The target was a DUF1376 domain-containing protein from Gammaproteobacteria.

Target sequence: MSSVSPDALHPLPEPLTPTDCDLSTFAFMPLDVQRLLTSETWVLGSGDERAAAMTLWLASWHQVPAASVPDNDRMLAHLSQCARWDKVKAHVLRGWVKCSDGRLYHPVVAEKALESWVEKLLNAISGATGNARRWGVEVVAADRKLTQ

Starting antibody Fv, numbered sequentially along each chain: VH: EVQLQQSGPELVQPGASVKISCKTSGYTFEYYYSHWVKQSHGKSLEWIGGIRDDDGATSYKQSFKDKATLTVDKSSSTAYMELNSLTSEDSAVYYCATNAYVYWGQGTLVTVSA VL: DILLTQSPAILSVSPGERVSFSCRASQSIGFALHWFQQRINGSPRLLIEYATISASGIPSRFSGSGSGTDFTLTINSVESEDIADYYCQQKNSVLSTFGSGTKLEIK

Predicted complex (target, then binder):
């Protein structure tokens, strides 16, 4: 059972990014500086907890779907690059959401991943435009001046 | 089953201090943030501050920095909030909440009578 | 500070009706919007987290939608036990703020 959210008797939420959300060609992950610096993770975290949390966010950026990681303690320890994963994981995994595909998603990283993925689809043009409009209207439109 | 049990209602005079406790039971894992929230009669909820139960790290809303002091006793799984220099504006129900606001205490009514 | 504006202040409906609660944020908060129910003399109860994700044990008639600045809580078919105040909360930062609330009444 994940430490992030219970999956007891209720349907798990749908994945927060599309199943084909692949940002492996995006070398830069956007960060909202003030949002990060004032977050619970940062304000209430130790140095080791902050480092493991950031590493896991960065690792999730190039997962497919983007913003997700496996719900597997050994894999999480590996992706976090933290020698003392058991010591930091309770703090680091707060705010991650288990979804119906069995993976953990970080909602804030997912917001940025969707913005980047919509831009990727718009650059590819045609059929992707319809898909980008569906996802982008709910997530990206508030942060960009691009049309909805 | 996780339960947060808060200390009972307080009737106090202006200028006094009060210390509210919040004991967590049924949770066997390492630590959580204890958040404290004020609800004045007929009004919304207002975040006061939060504290980690393992090392005592705190964060406060600026307006409460001189009003509230948060502490924890990890050995008893009890968080505390002390309110000082009470005025009638401090009369409210005060809640503790943990695990990203999934678990809430029953609330503690503080009444400051003139 | 991020301000949350809830409307209307009071919703009065008959059992079985569909109702929607509105919450608007003063700036974009992405999905960092959460919904709570508070019955008379009760503690707040988490209903929806991250705008759309139902908390454990919450009846399926509750759902959330929206992102950025405009968010909606919906009860698909109101029951008498749903009489309560409903609050939105943002956790875009550790300095959490709550909306002013919407009271749900049953006619």
């Amino acid at each position: 059972m994940s430490s992030v959210s219970p999956d007891a008797l209720h349907p798990l939420p749908e994945p927060l990014t599309p199943t084909d959300c692949d940002l492996s060609t995006f070398a830069f992950m956007p960060l909202d500086v003030q949002r990060l610096l004032t977050s619970e993770t940062w304000v209430l975290g130790s140095g080791d907890e902050r480092a493991a949390a950031m590493t896991l966010w960065l690792a999730s950026w190039h997962q497919v779907p983007a913003a997700s990681v496996p719900d597997n303690d050994r894999m999480l320890a590996h992706l976090s690059q933290c020698a003392r994963w058991d010591k930091v994981k309770a703090h680091v995994l707060r705010g991650w959401v288990k979804c119906s595909d069995g993976r953990l998603y970080h909602p804030v990283v997912a917001e940025k991943a969707l913005e980047s993925w919509v831009e990727k689809l718009l650059n590819a043009i045609s059929g992707a435009t319809g898909n980008a409009r569906r996802w982008g209207v709910e997530v990206v439109a508030a942060d960009r001046k691009l049309t909805q | 089953e996780v339960q947060l049990q808060q200390s009972g209602p307080e009737l106090v005079q202006p200028g006094a201090s009060v210390k509210i406790s919040c004991k967590t039971s049924g949770y066997t894992f390492e630590y959580y943030y204890s958040h404290w929230v004020k609800q004045s009669h007929g009004k919304s909820l207002e975040w006061i501050g939060g504290i980690r139960d393992d090392d005592g790290a705190t964060s406060y809303k600026q307006s409460f920095k001189d009003k509230a002091t948060l502490t924890v006793d990890k050995s008893s799984s009890t968080a505390y909030m002390e309110l000082n220099s009470l005025t009638s504006e401090d009369s409210a129900v005060y809640y503790c909440a943990t695990n990203a606001y999934v678990y809430w205490g029953q609330g503690t009514l503080v009444t400051v009578s003139a | 500070d991020i301000l949350l504006t809830q409307s209307p202040a009071i919703l009065s409906v008959s059992p079985g009706e569909r109702v929607s609660f509105s919450c608007r944020a003063s700036q974009s908060i992405g999905f960092a919007l959460h919904w709570f129910q508070q019955r008379i003399n009760g503690s707040p109860r988490l209903l929806i987290e991250y705008a759309t994700i139902s908390a454990s044990g919450i009846p399926s008639r509750f759902s959330g939608s929206g992102s950025g600045t405009d968010f909606t809580l919906t009860i698909n078919s109101v029951e008498s036990e749903d009489i309560a105040d409903y609050y939105c909360q943002q956790k875009n930062s550790v300095l959490s703020t709550f909306g002013s609330g919407t009271k749900l009444e049953i006619k």

All structures and binding outcomes here were predicted, with no experimental measurement behind them.

## Candidate 1

Heavy-chain threonine 58 went to serine, light-chain asparagine 92 to tyrosine and light-chain valine 94 to isoleucine. Thr58 had grazed target Leu44, Asn92 had hydrogen-bonded to target Arg35, and Val94 had lain against target Thr38, Glu40 and Val43.

The candidate was predicted to bind better and became the running best. In a shifted pose, Tyr92 hydrogen-bonded to target Asp32 and packed against Arg35. Ile94 retained a main-chain hydrogen bond with Thr38 and reached Leu44. Both larger side chains plausibly covered more surface.

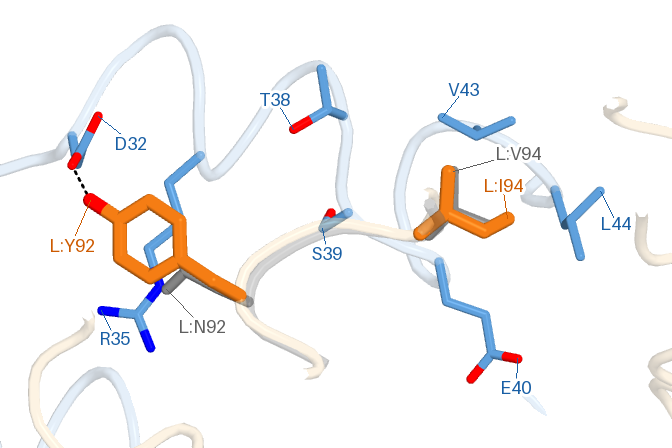
Light-chain valine 94 to isoleucine and asparagine 92 to tyrosine near target Asp32, Arg35 and Leu44, with old side chains gray, new ones orange and target residues blue. The close-ups each come from a single predicted structure, whose polar contacts are dashed; some don't hold up in repeat predictions, and the text doesn't count them.

## Candidate 2

Heavy-chain glutamate 30, whose backbone bonded to target Arg94, became glutamine. Light-chain glycine 30, just brushing target Glu111, became lysine.

The modelled interface deteriorated sharply. No reliable pose emerged, so contacts could not explain the loss.

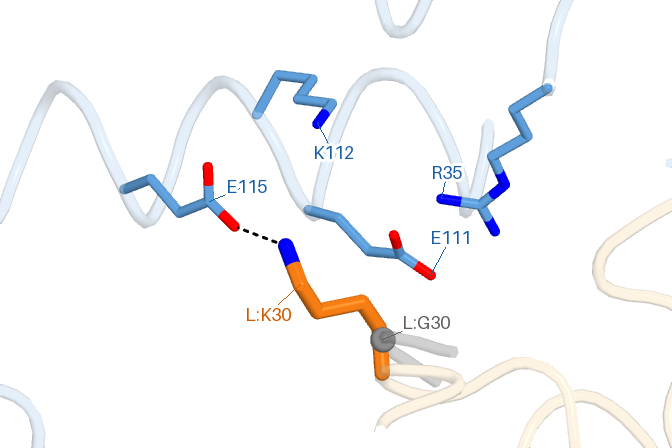
Light-chain glycine 30 to lysine, with target Arg35, Glu111, Lys112 and Glu115.

## Candidate 3

This candidate changed heavy-chain arginine 52 to serine and light-chain isoleucine 29 to lysine. Arg52 had salt-bridged target Glu49 and bonded to the target's Leu44 backbone, while Ile29 had skimmed target Arg35 and Glu111.

Predicted binding was worse. Ser52 hardly reached Leu44, and Lys29 only grazed Arg35. Losing arginine's charge and reach was the likeliest cause.

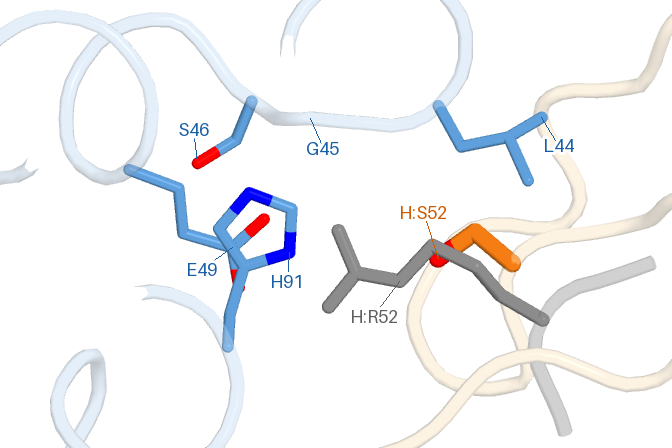
Heavy-chain arginine 52 to serine, with target Leu44, Glu49 and His91.

## Candidate 4

Heavy-chain alanine 57 went to arginine and heavy-chain asparagine 99 to serine. They had made only glancing contact with target Leu44 and Arg94, respectively.

The modelled interface improved, giving a new running best. Arg57 took over packing against Leu44 from heavy-chain Arg52 and bonded to the target's Gly45 backbone, while Ser99 brushed target Glu40 and Arg94. The longer side chain at 57 probably helped, though neither replacement was tested alone.

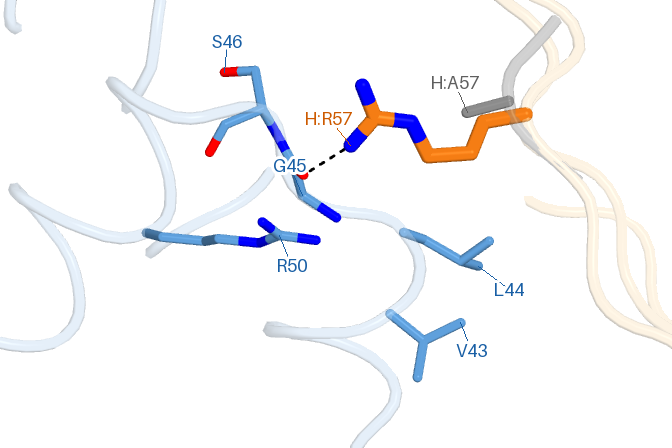
Heavy-chain alanine 57 to arginine, with target Leu44, Gly45 and Ser46.

## Candidate 5

Next came heavy-chain arginine 57 to lysine and light-chain serine 93 to glycine. Arg57 had engaged target Leu44 and Gly45, and Ser93 had rested on target Thr38.

The pair was predicted to bind worse. Lys57 preserved those contacts but sat near target Arg50, and Gly93 largely let go of Thr38. Charge repulsion or lost packing could have been responsible.

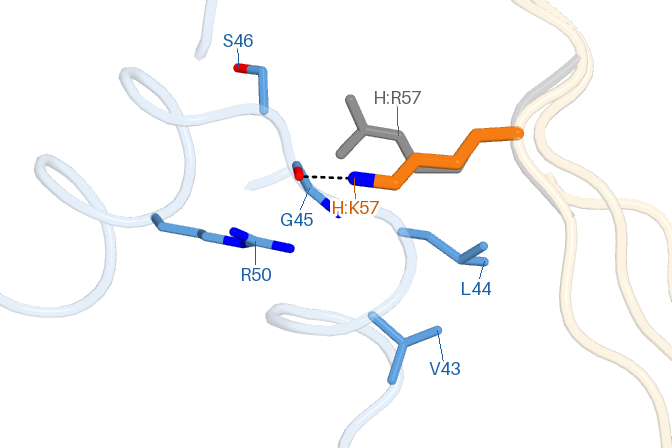
Heavy-chain arginine 57 to lysine, with target Leu44, Gly45 and Arg50.

## Candidate 6

Heavy-chain tyrosine 33 became threonine and light-chain tyrosine 50 became leucine. Tyr33 had packed among target Glu40, Leu44, His91 and Arg94, hydrogen-bonding to His91. Tyr50 had lain on target Pro107.

Predicted binding improved, and this became the running best. The pose shifted, with Thr33 hydrogen-bonding to Glu40 and Leu50 still on Pro107. Heavy-chain Arg52 now packed against Leu44 and His91, despite nearing Arg94's positive charge. Removing the rings may have let the surfaces settle together.

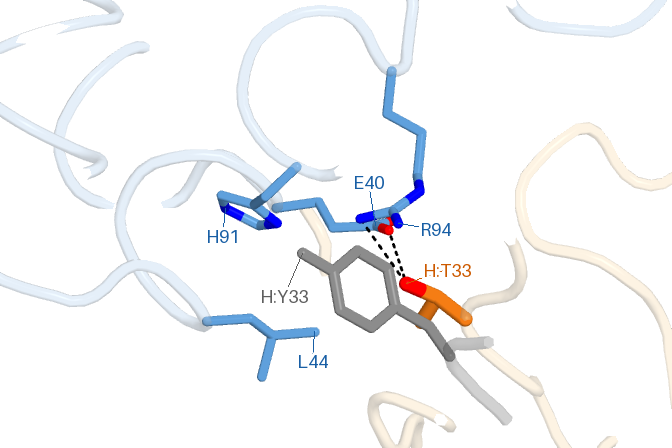
Heavy-chain tyrosine 33 to threonine, with target Glu40, Leu44, His91 and Arg94.

## Candidate 7

Heavy-chain serine 99, now against target Arg94, went to aspartate. Light-chain glycine 30, at the edge of target Glu111, went to lysine.

The candidate was predicted to bind far worse. Asp99 found no stable partner. Lys30 packed on Glu111, but light-chain Phe31 lost its backbone hydrogen bond there as the pose moved. With Lys30 also present in candidate 2, this suggested little room for a side chain.

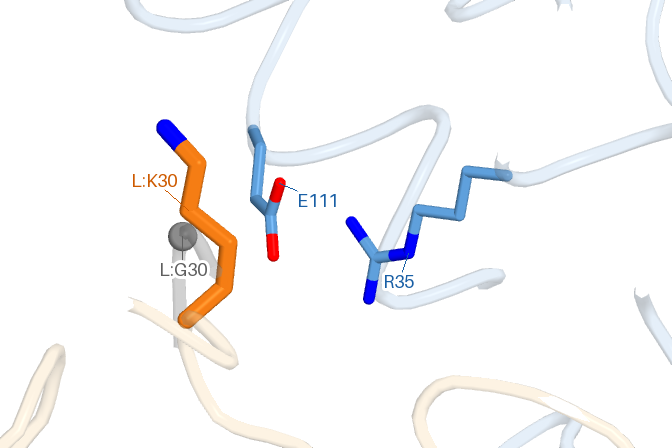
Light-chain glycine 30 to lysine, with target Arg35 and Glu111.

## Candidate 8

Heavy-chain threonine 33, bonded to target Glu40, became valine. Heavy-chain serine 58, grazing target Leu44, returned to threonine.

The modelled interface held about level, and the running best stood. Val33 traded the hydrogen bond for packing on target Glu40, Leu44 and Arg94, while Thr58 stayed peripheral. Compact shape apparently mattered more than the hydroxyl at 33.

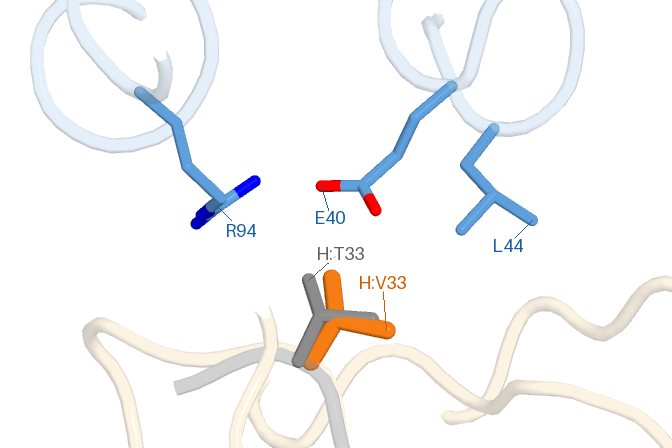
Heavy-chain threonine 33 to valine, with target Glu40, Leu44 and Arg94.

## Candidate 9

The replacements were heavy-chain serine 99 to glycine and light-chain leucine 50 to tyrosine, at residues touching target Arg94 and Pro107, respectively.

The modelled interface deteriorated. Gly99 lost contact, and although Tyr50 still met Pro107, the pose shifted. Light-chain Glu49 and Ser56 released target Leu9 and His10, perhaps because the ring displaced that edge.

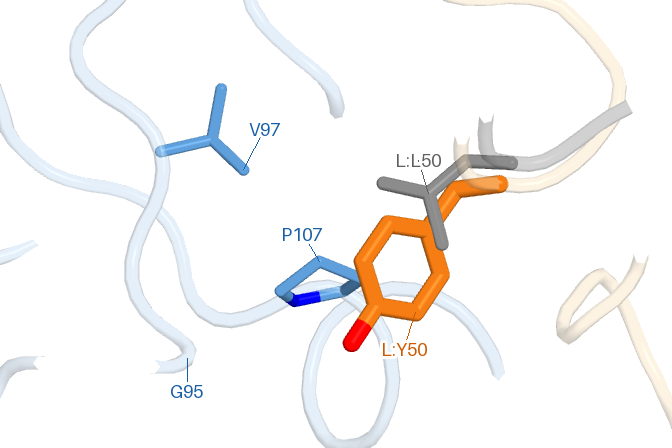
Light-chain leucine 50 to tyrosine, with target Gly95, Val97 and Pro107.

## Candidate 10

Heavy-chain serine 99 went to phenylalanine and light-chain tyrosine 92 to isoleucine. Ser99 had touched target Arg94, and Tyr92 target Asp32 and Arg35.

Binding was predicted to be worse. Phe99 made no lasting contact in the altered pose, and Ile92 kept Arg35 but could not hydrogen-bond to Asp32. Either loss might have mattered.

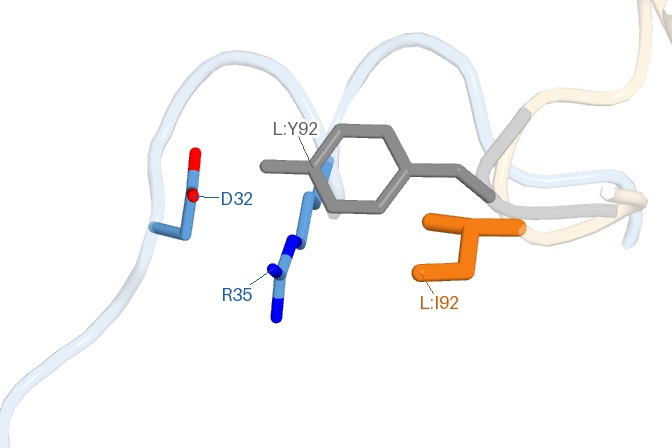
Light-chain tyrosine 92 to isoleucine, with target Asp32 and Arg35.

## Candidate 11

In the heavy chain, threonine 28 became glycine, tyrosine 31 serine and tyrosine 32 aspartate. Thr28 had no steady partner, Tyr31 packed on target Ala90 and bonded through its backbone to target Arg94, and Tyr32 grazed Arg94.

Predicted binding was essentially unchanged, so nothing was kept. In a shifted pose, Asp32 on the heavy chain salt-bridged Arg94, possibly offsetting Ser31's loss of Ala90 and heavy-chain Arg57's loss of a salt bridge to target Glu49.

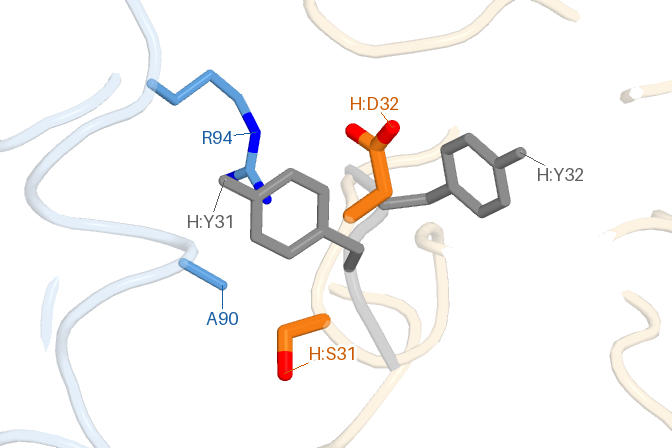
Heavy-chain tyrosine 31 to serine and tyrosine 32 to aspartate near target Ala90 and Arg94, with the old binder laid onto the new pose.

## Candidate 12

Heavy-chain tyrosine 31 to serine came with light-chain threonine 52 to phenylalanine and serine 93 to threonine. Tyr31 had contacted target Ala90 and Arg94, Ser93 target Thr38, and Thr52 nothing consistently.

This combination was predicted to bind worse. Phe52 reached target Leu16 and Thr93 stayed on Thr38. Ser31 again gave up Ala90, perhaps now without compensation.

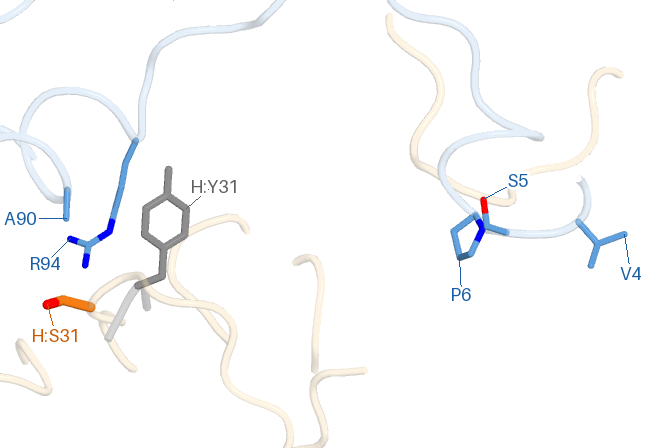
Heavy-chain tyrosine 31 to serine, with target Pro6, Ala90 and Arg94.

## Candidate 13

Heavy-chain phenylalanine 29, with no regular contact, went to tryptophan. Heavy-chain arginine 57, engaging target Leu44, Ser46 and Glu49, went to histidine.

The modelled interface was comparable, leaving the running best in place. Trp29 packed against target Ser5, Pro6, Ala90 and Leu93, while His57 held Leu44 but lost the Glu49 salt bridge. Gain and loss may have cancelled.

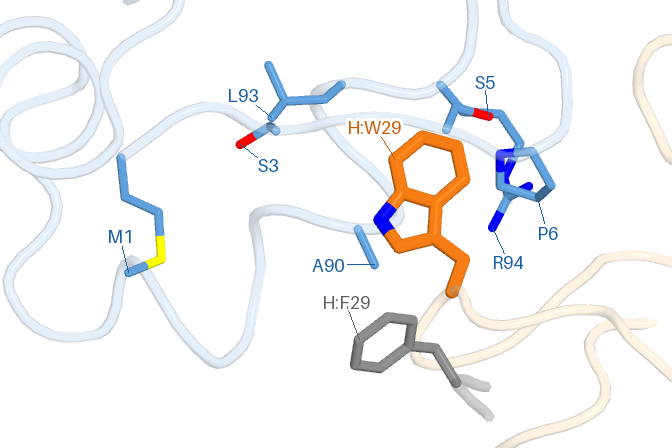
Heavy-chain phenylalanine 29 to tryptophan, with target Ser5, Pro6, Ala90 and Leu93.

## Candidate 14

Heavy-chain tyrosine 31, on target Ala90 and Arg94, became arginine. Light-chain leucine 50, on target Pro107, became phenylalanine.

Predicted binding worsened. Arg31 kept Ala90 but lost the backbone bond to Arg94. Phe50 added target Val97, yet light-chain contacts with target Leu9 and His10 disappeared, as with tyrosine, again hinting that a ring fitted poorly.

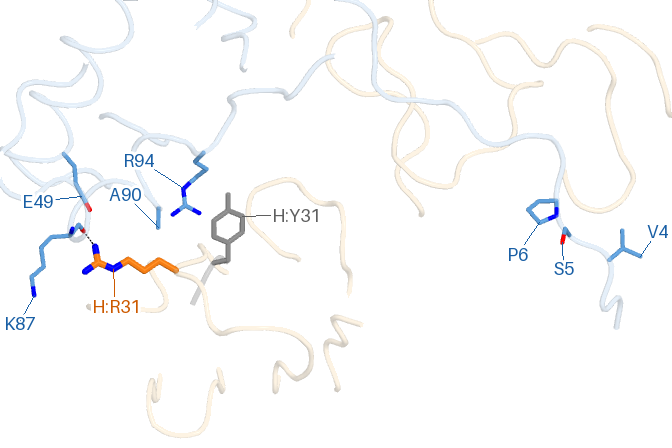
Heavy-chain tyrosine 31 to arginine, with target Lys87, Ala90 and Arg94.

## Candidate 15

Heavy-chain arginine 52 went to lysine, light-chain glycine 30 to alanine and light-chain tyrosine 92 to lysine. Arg52 had tied together target Leu44, Glu49 and His91, Gly30 had skimmed target Glu111, and Tyr92 had engaged target Asp32 and Arg35.

The modelled interface deteriorated badly. The pose moved, and Lys52 retained the Glu49 salt bridge without arginine's hydrogen bonds to Leu44 and His91. Lys92 lost Asp32, and beside Ala30, light-chain Phe31 again lost its bond to Glu111. The damage was probably shared.

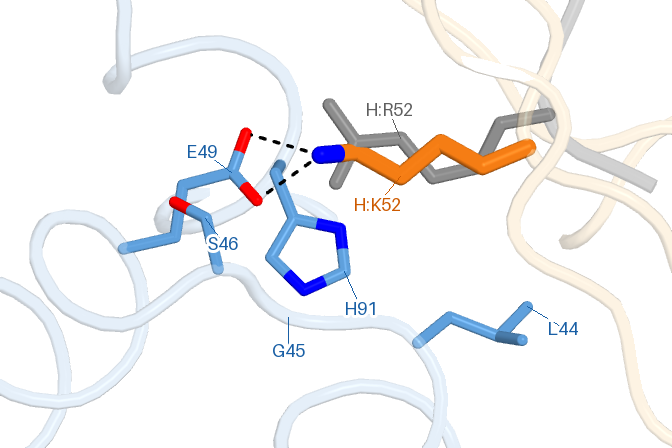
Heavy-chain arginine 52 to lysine, with target Leu44, Glu49 and His91.

## Candidate 16

Heavy-chain phenylalanine 29 became tyrosine, glutamate 30 glutamine and tyrosine 31 isoleucine. Only Tyr31 had held steady contacts, with target Ala90 and Arg94.

Predicted binding stayed much the same, and the running best remained. Ile31 packed on Ala90, Gln30 brushed it and Tyr29 stayed free. Glutamine's tolerance here pointed further toward the light-chain lysine as candidate 2's problem.

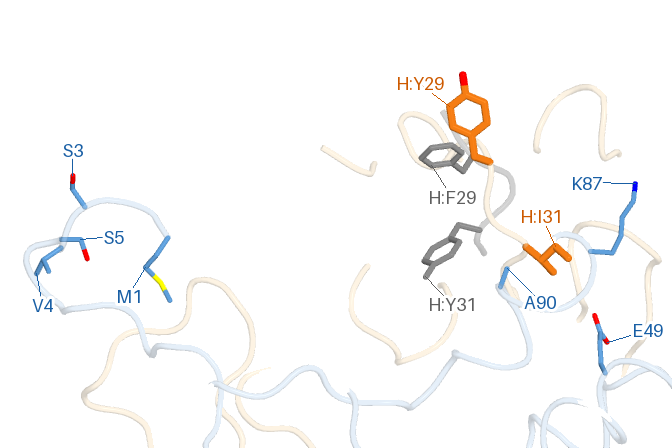
Heavy-chain tyrosine 31 to isoleucine and phenylalanine 29 to tyrosine, with target Ser5, Lys87 and Ala90.

## The overall best and what the target wanted

Candidate 6 was the overall best, with a confidently modelled interface and far better predicted binding than the start. It carried heavy-chain Thr33, Arg57, Ser58 and Ser99, and light-chain Leu50, Tyr92 and Ile94.

Final sequence: VH: EVQLQQSGPELVQPGASVKISCKTSGYTFEYYTSHWVKQSHGKSLEWIGGIRDDDGRSSYKQSFKDKATLTVDKSSSTAYMELNSLTSEDSAVYYCATSAYVYWGQGTLVTVSA VL: DILLTQSPAILSVSPGERVSFSCRASQSIGFALHWFQQRINGSPRLLIELATISASGIPSRFSGSGSGTDFTLTINSVESEDIADYYCQQKYSILSTFGSGTKLEIK

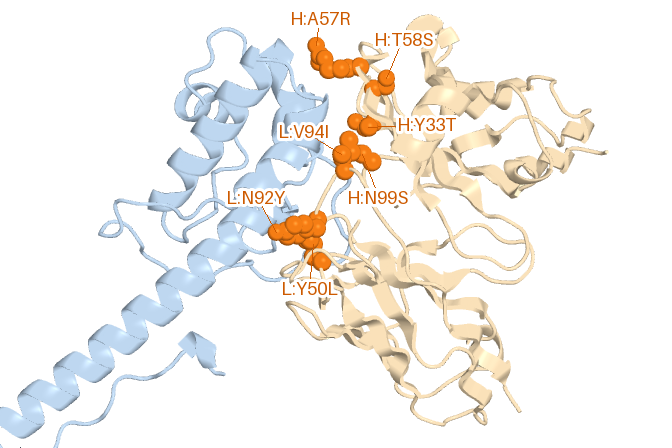
The whole final complex, target pale blue and binder pale orange, with side chains differing from the start as orange spheres.

Because replacements came in groups, individual preferences remained inferences. On the heavy chain, the predictions favored arginines at 52 and 57, combining charge, hydrogen bonding and packing around target Leu44 and Glu49. They favored compact threonine or valine at 33, with His35 alongside it bonding to target Glu40, and serine at 99 against target Arg94. Tyrosine or isoleucine at 31 covered target Ala90.

On the light chain, they favored tyrosine at 92 for target Asp32 and Arg35, serine at 93 on target Thr38, isoleucine at 94 against target Val43 and Leu44, and leucine at 50 on target Pro107. They argued against rings at light-chain 50, substitutes for heavy-chain Arg52 or Ser99, and above all replacing light-chain Gly30, which accompanied every severe predicted loss.